# Side-chain changes in a minibinder against GldH

The target is the gliding motility lipoprotein GldH from Bacteroidota.

Target sequence: MRTITLCLMMLALQLTSCDTDRIYEKNIELPKKLWLADSAIHFEFKLASSQKRYNLYYNIRNTRSYPFQNIYVRYNLNDTLGNLVSKELINQDLFDPKTGKPYGSGLGDIFDHQFTILKNHKFDQVGVYQFSLQHYMRPDTLKEIISVGMRLEEAQEISE

Starting binder sequence: VDIDGRKLRVRESDLPGPVEVFEVDGVLFVRFDGETYTVEDLSDRYYAVVDIDEDRSVTVRFYRRD

Structure prediction before any mutation:
């Protein structure tokens, strides 16, 4: 009895998560779940240290009724002076293209995705950075996108 | 009457018969079996996959929802 109780308590402690590495996370809800192609979503975040490494993600929340299996998103990341740090056009699957099984996490007909952009990245300077996301699917109006967001977190330090 | 738009390649399709896909004023249309639909009109029965190749060409694939 005491051994089972202790194991359950230790398991419960392992179920707690601590998000101490999050520097910035924001999700922008899109009116009517419509993402217009020429309406880039803009974010600003501040870095206080140029000596740490970071992970950068973009977030998508979609409904089951999203009409495509995938999403093309271009991101732009600029430094405090407006110089380009990074940009890419990235293709990501929101559903399995063969089975239609939703990827991501969620309840009911709503699914959350977090896609890595930069991993263990070291920025050259402190200050305010600018980040933007724009869809590059073919329709001008991309339907059934609830929100678009970003997350910046401190990367776990890897031994030298 | 022809629809004046950009025709896209179709690589694979679970839709019946020959399929044409074209883009007009930011809307994707799908024509098959004598009828024209938007991709969104088909979304309860089919998924669309958009592929952008290195040469910037765009192709579309359709799979049946199960």
């Amino acid at each position: 009895m005491r051994t089972i109780t202790l194991c359950l308590m230790m398991l419960a402690l392992q179920l707690t998560s601590c998000d101490t590495d999050r520097i910035y996370e924001k999700n922008i809800e899109l009116p009517k779940k419509l993402w217009l192609a020429d309406s880039a979503i803009h974010f600003e975040f501040k870095l206080a240290s140029s000596q740490k490494r970071y992970n950068l993600y973009y977030n998508i929340r979609n409904t089951r009724s999203y009409p495509f299996q995938n999403i093309y998103v271009r991101y732009n990341l600029n430094d405090t002076l407006g110089n380009l740090v990074s940009k890419e056009l990235i293709n990501q699957d929101l559903f399995d293209p063969k089975t239609g099984k939703p990827y991501g996490s969620g309840l009911g007909d709503i699914f959350d995705h977090q896609f890595t952009i930069l991993k263990n990245h070291k920025f050259d300077q402190v200050g305010v950075y600018q980040f933007s996301l724009q869809h590059y699917m073919r329709p001008d109006t991309l339907k059934e996108i609830i929100s678009v967001g970003m997350r910046l977190e401190e990367a776990q330090e890897i031994s030298e | 009457v022809d629809i004046d738009g950009r025709k896209l390649r179709v690589r694979e399709s679970d839709l019946p018969g020959p399929v044409e896909v074209f883009e007009v004023d930011g809307v994707l249309f799908v024509r098959f079996d004598g009828e024209t639909y938007t991709v969104e009109d088909l979304s309860d029965r089919y998924y669309a996959v958009v592929d952008i190749d290195e040469d910037r060409s765009v192709t579309v694939r359709f799979y049946r929802r199960d």

All structures and outcomes described here are computed predictions, and none has been tested by experiment.

## 1. Y63→V

Y63→V makes predicted binding stronger. Binder position 63, on strand 5, only grazes target P97 with either side chain. The new contact appears on strand 4, where binder Y47 now rests against target F95. Removing the large ring may let Y47 settle differently, and valine is also well suited to a β-strand. This variant becomes the working design.

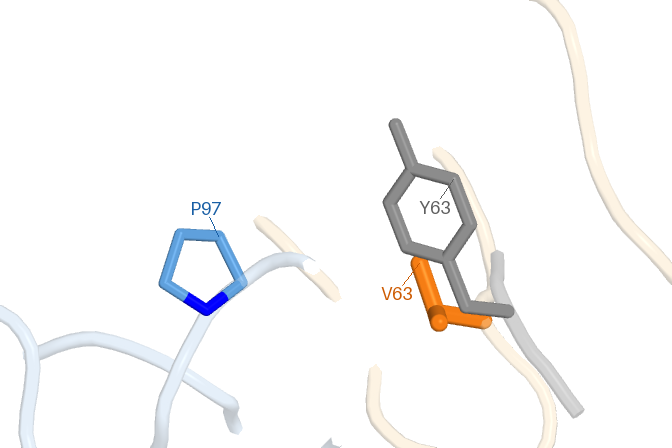
Y63→V is shown beside target P97, with the old side chain in gray, the new one in orange and the target in blue. In every panel, a dashed line is a polar contact in that particular model; some don't hold up in repeat predictions, and the text doesn't count them.

## 2. I52→L

When I52→L is introduced, the modelled complex is weaker. Both residues, on binder strand 4, lie against target Y72 and form a backbone hydrogen bond to it, but nearby binder V50 loses its contact with that ring. Since leucine matches isoleucine in size and hydrophobicity, shape is the likely cause: branching at the β-carbon may hold the strand in a better position. The working design keeps I52.

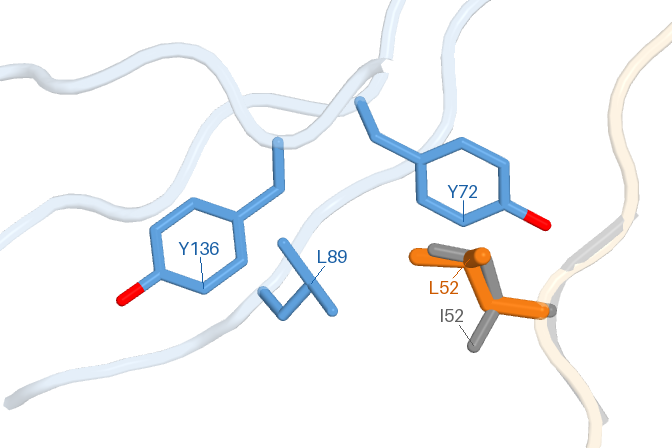
I52→L is shown with target Y72, L89 and Y136.

## 3. G26→I and D66→Y

The variant assessed here combines G26→I and D66→Y, and its predicted binding is far weaker than that of the working design. Binder G26 sits in a loop and shares a main-chain hydrogen bond with target D140, while the binder's terminal D66 only brushes target T99.

The variant cannot be placed reliably on the target, so its contacts are unknown. Glycine permits backbone angles that isoleucine resists, which makes loop strain plausible, but the effects of the two mutations cannot be separated. Neither is kept.

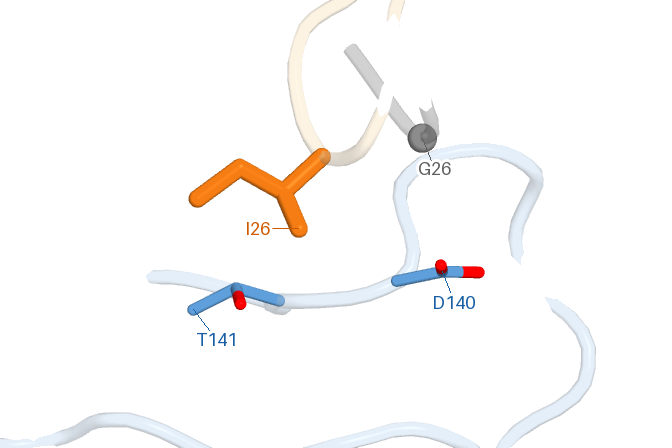
G26→I is shown with target D140 and T141.

## 4. R65→E

Due to R65→E, the predicted interaction is severely undermined. From the binder's terminal loop, R65 hydrogen-bonds to the backbone of target R64 and Y66. With glutamate there, no dependable binding arrangement emerges. Arginine can donate hydrogen bonds to backbone carbonyls and a carboxylate cannot, so the mutation probably removes an anchor. R65 stays.

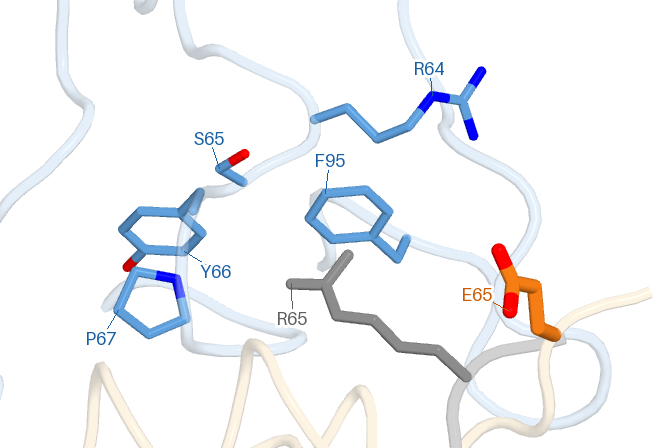
R65→E is overlaid on the working design's pose, near target R64, S65, Y66, P67 and F95.

## 5. V49→N and D66→K

Relative to the working design, V49→N and D66→K together give a better predicted binder. On strand 4, N49 preserves valine's packing against target Q69 and adds a hydrogen bond to it. The longer K66 lies against target T99, which aspartate scarcely reaches.

Elsewhere, binder D51 gains a hydrogen bond to target Y72, and binder E23 no longer sits close to the like charge of target D140. Binder V50 loses its contact with target Y72, so that loss alone need not spoil a design. Either mutation could account for the gain, and both enter the working design.

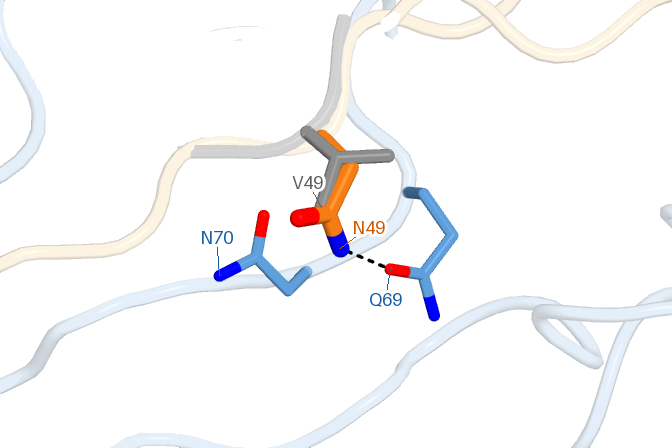
V49→N is shown with target Q69 and N70.

## 6. Y47→Q and N49→V

Y47→Q, together with the reversion N49→V, makes computed binding stronger. Binder Y47 lies against target Q69, F95 and G100 and hydrogen-bonds to the G100 backbone. Glutamine instead bonds to the backbone of target Y66 and F68, while nestling among target P67, F68, Q69 and F95. Its amide can both donate and accept hydrogen bonds, which suits a loop with exposed main chain.

The hydrogen bonds from binder N49 to target Q69 and from binder D51 to target Y72 disappear. In exchange, binder V50 regains target Y72, and binder V63 meets target Q69. The glutamine's bonds are an appealing explanation, although no variant isolates them. Both mutations are carried forward.

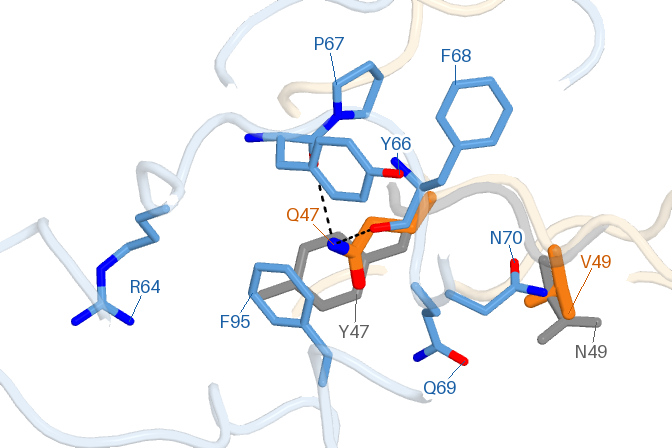
Y47→Q and N49→V are shown with target Y66, P67, F68, Q69, N70 and F95.

## 7. D25→A and K66→Y

When D25→A and K66→Y are introduced, the complex is predicted to be about as tight as before. Binder loop position 25 only skims target D140 as either residue. At position 66, tyrosine gives up lysine's contact with target T99 and finds no lasting partner. Unless the two effects cancel, neither original side chain seems essential. The working design is unchanged.

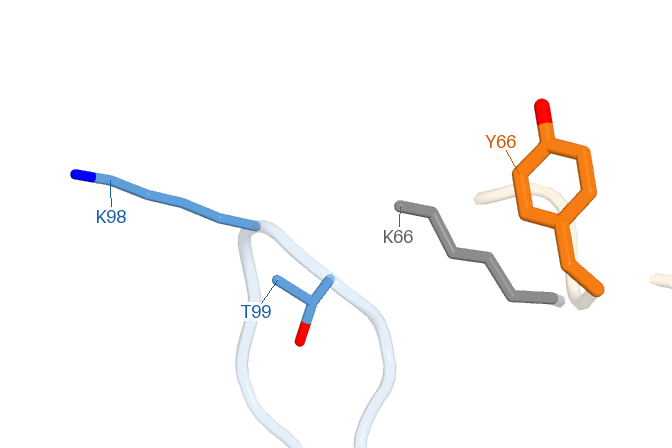
K66→Y is shown with target K98 and T99.

## 8. A48→M

For the A48→M variant, predicted binding is far weaker than that of the working design. Binder A48, on strand 4, pairs its backbone with those of target P67 and Q69 and rests against target F68. The methionine variant has no trustworthy placement. The close approach of the two main chains probably leaves room for little more than a methyl group. A48 is retained.

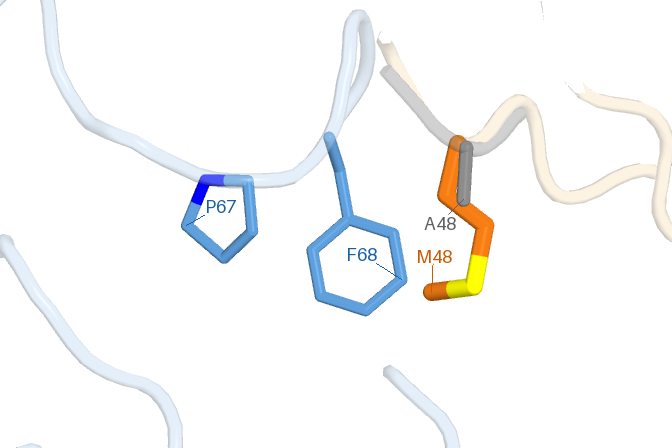
A48→M is overlaid on the working design's pose, beside target P67 and F68.

## 9. A48→L and R56→M

Due to A48→L and R56→M, the modelled interaction is greatly undermined, and the binder's position on the target becomes uncertain. Replacing binder R56 on strand 5 removes a positive charge near target R74, which in principle relieves repulsion. Leucine, however, adds bulk where alanine meets target F68. The result with A48→M points to crowding, though R56→M may contribute. Both mutations are dropped.

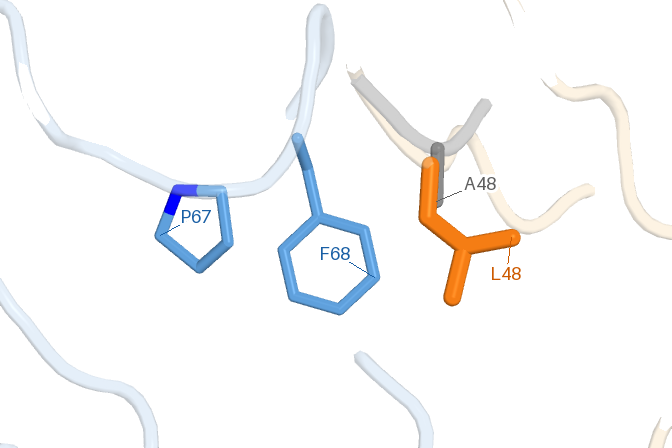
A48→L is overlaid on the working design's pose, beside target P67 and F68.

## 10. E23→Y and V58→N

Relative to the working design, E23→Y and V58→N yield a poorer predicted binder. Binder E23, on strand 1, forms a salt bridge with target R138. Tyrosine replaces this with packing against R138 and a hydrogen bond to target D140. On strand 5, N58 touches the same arginine as valine does, but offers a more polar surface.

Binder L8 and V50 also gain contact with target R138, and binder R6 is no longer close to its like charge. These apparent gains may fail to repay the lost salt bridge, or asparagine may support the strand less well than valine. E23 and V58 remain.

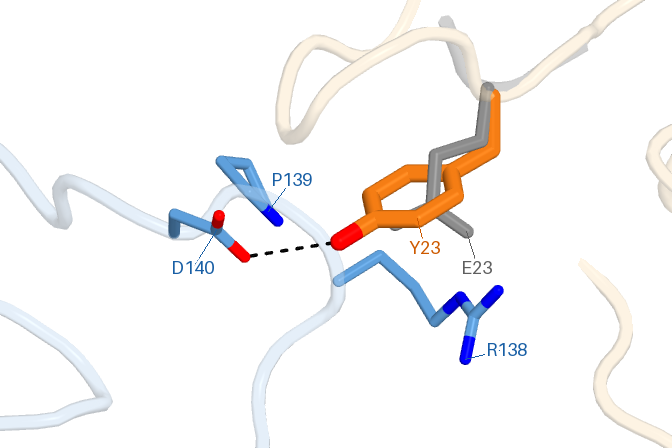
E23→Y is shown with target R138, P139 and D140.

## 11. A48→V

A48→V makes predicted binding much weaker. Valine keeps the main-chain hydrogen bonds to target P67 and Q69 and the contact with target F68. Around it, however, binder V39 on the helix shifts from target F68 to P67, and binder V63 loses target Q69. Even modest extra bulk appears to disturb the surrounding fit, in line with the methionine and leucine variants. Alanine stays.

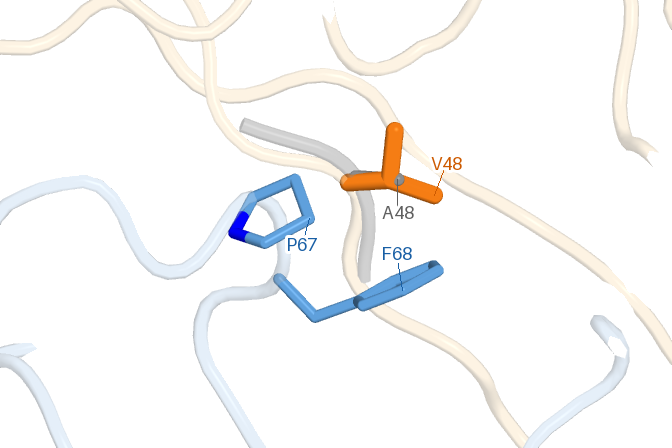
A48→V is shown with target P67 and F68.

## 12. G26→Y and K66→S

When G26→Y and K66→S are introduced, the computed complex is far weaker. Binder Y26 keeps the main-chain bond to target D140 and adds packing against it. The short S66 hardly reaches target T99, and binder V50 loses target Y72.

These small contact changes do not explain so large a decline. Because variant 7 tolerates losing the T99 contact, suspicion falls on replacing the loop glycine. Neither mutation is adopted.

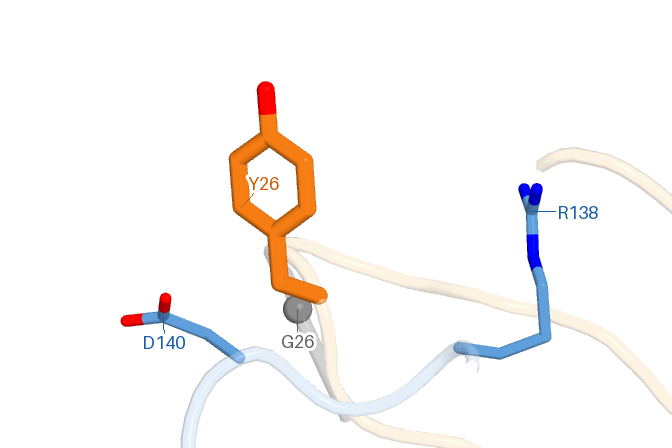
G26→Y is shown with target R138 and D140.

## 13. I52→V and K66→M

This variant carries I52→V and K66→M, and its binding is predicted to be weaker than that of the working design. Binder V52 retains the backbone hydrogen bond and packing with target Y72, but binder V50 loses that ring, and M66 makes only glancing contact with target T99.

Valine is β-branched like isoleucine but one carbon smaller. Taken with I52→L, this suggests that both size and branching matter here, although K66→M may share responsibility. I52 and K66 are kept.

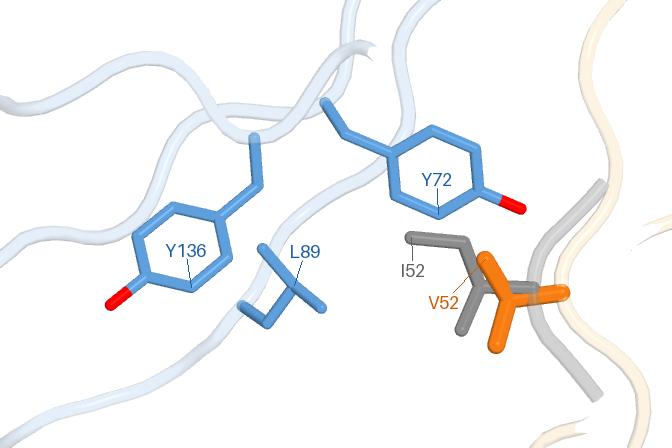
I52→V is shown with target Y72, L89 and Y136.

## 14. S43→D

Due to S43→D, the predicted interaction is sharply undermined. Binder S43, on the helix, sits against target P67, whereas the aspartate variant finds no well-defined position on the target. Aspartate is larger and costly to strip of water, and a proline ring offers its charge no partner, which may explain the loss. The working design keeps serine.

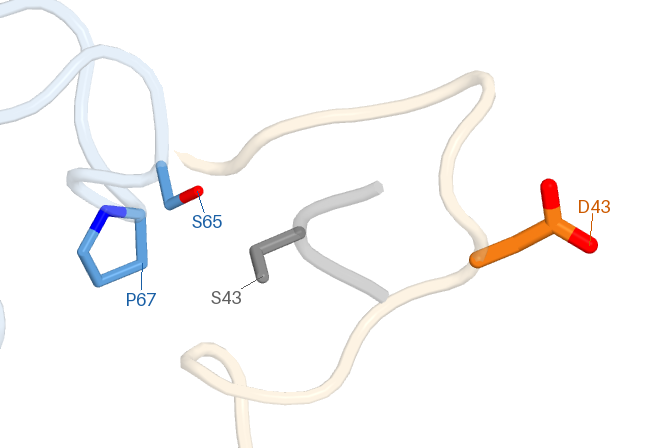
S43→D is overlaid on the working design's pose, near target S65 and P67.

## 15. G26→D and R65→L

Relative to the working design, G26→D and R65→L produce a far poorer predicted binder, with no reliable bound geometry. Leucine cannot make arginine's side-chain hydrogen bonds to the backbone of target R64 and Y66, echoing R65→E. Aspartate both replaces the flexible glycine and brings negative charge toward target D140. Either change could be enough, and neither is retained.

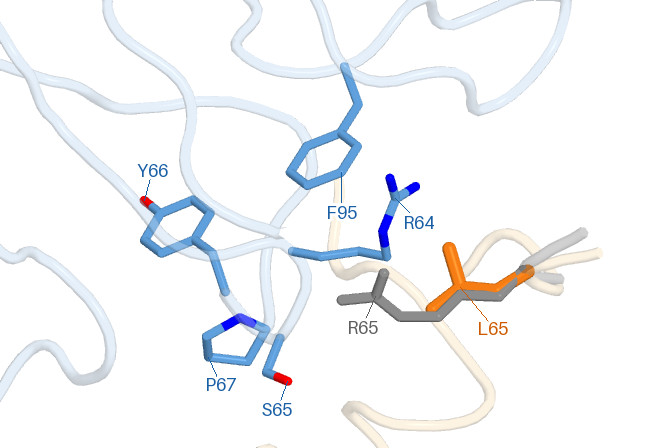
R65→L is overlaid on the working design's pose, near target R64, S65, Y66, P67 and F95.

## 16. G26→R and V49→L

G26→R with V49→L makes modelled binding far weaker. Binder R26 keeps the main-chain bond to target D140, lies against that residue and forms a salt bridge with target D38. Binder L49 reaches target N70 as well as Q69, and binder R65 gains packing and a hydrogen bond with target S65. Binder V50 loses target Y72.

The contacts, mostly gains, do not account for the result. Strain in the loop or leucine's lower preference for a strand might. The working design keeps G26 and V49.

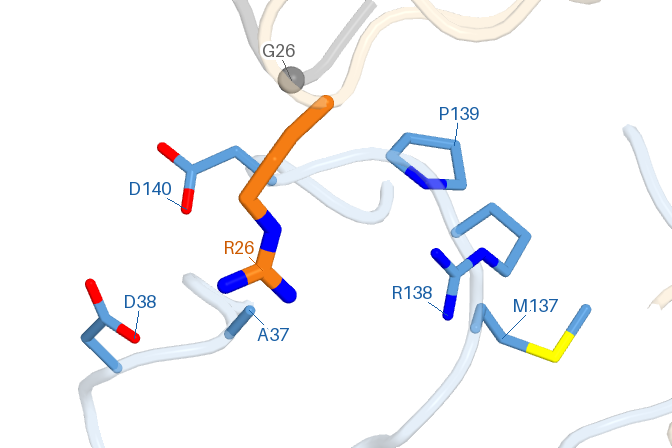
G26→R is shown with target D38, R138, P139 and D140.

## 17. G26→D and L28→R

When G26→D and L28→R are introduced, the predicted complex is far weaker, and its arrangement is unresolved. Binder L28, on strand 2, fits against target F68, R138 and P139. Arginine would put a charge into this largely nonpolar contact, beside the target's own arginine, while binder D26 would sit near target D140. Repulsion at either site is plausible, as is loop strain. Both mutations are discarded.

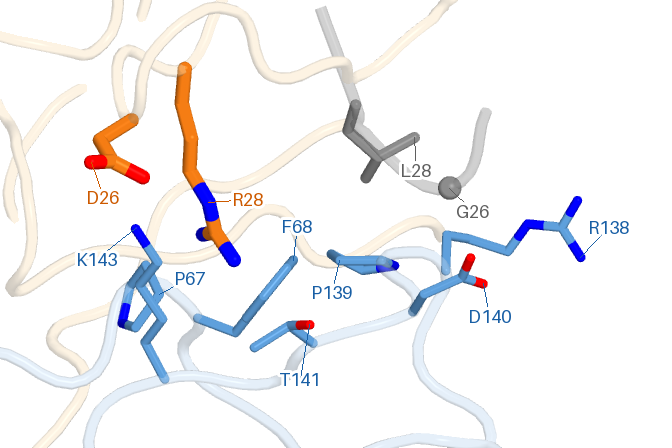
L28→R and G26→D are overlaid on the working design's pose, near target F68, R138, P139 and D140.

## What the predictions favor against GldH

The best design is variant 6, which differs from the start by Y47→Q, Y63→V and D66→K. It is predicted to bind far better than the starting design, and its interface is modelled with confidence.

Final binder sequence: VDIDGRKLRVRESDLPGPVEVFEVDGVLFVRFDGETYTVEDLSDRYQAVVDIDEDRSVTVRFVRRK

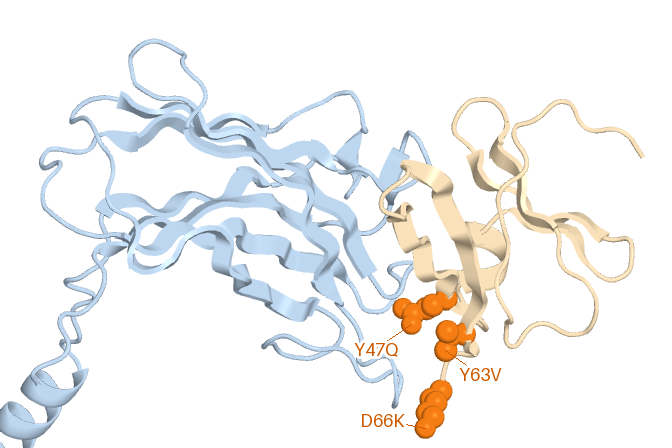
The whole final complex is shown with the target in pale blue, the binder in pale orange and the side chains of binder Q47, V63 and K66 as orange spheres.

The predictions favor a binder whose strand 4 hydrogen-bonds along the target from Y66 to Y72. The best combination has an amide at binder position 47, a very small side chain at 48, valines at 49 and 50, and isoleucine at 52. On strand 5, valine is preferred to tyrosine at 63.

Around this strand, nonpolar binder L28 and V39 cover target F68, and small, neutral S43 meets target P67. Binder R65 donates hydrogen bonds to the target backbone, binder E23 pairs with target R138, and binder G26 bonds to the main chain of target D140. Binder positions 25 and 66 appear more tolerant.

The predictions most clearly disfavor added bulk at binder position 48, aspartate at 43 and loss of the arginine at 65. Every variant that replaces G26 also fares far worse, though always alongside another mutation. Extra contacts are a poor guide here, and preserving the close fit of the two backbones appears to matter more.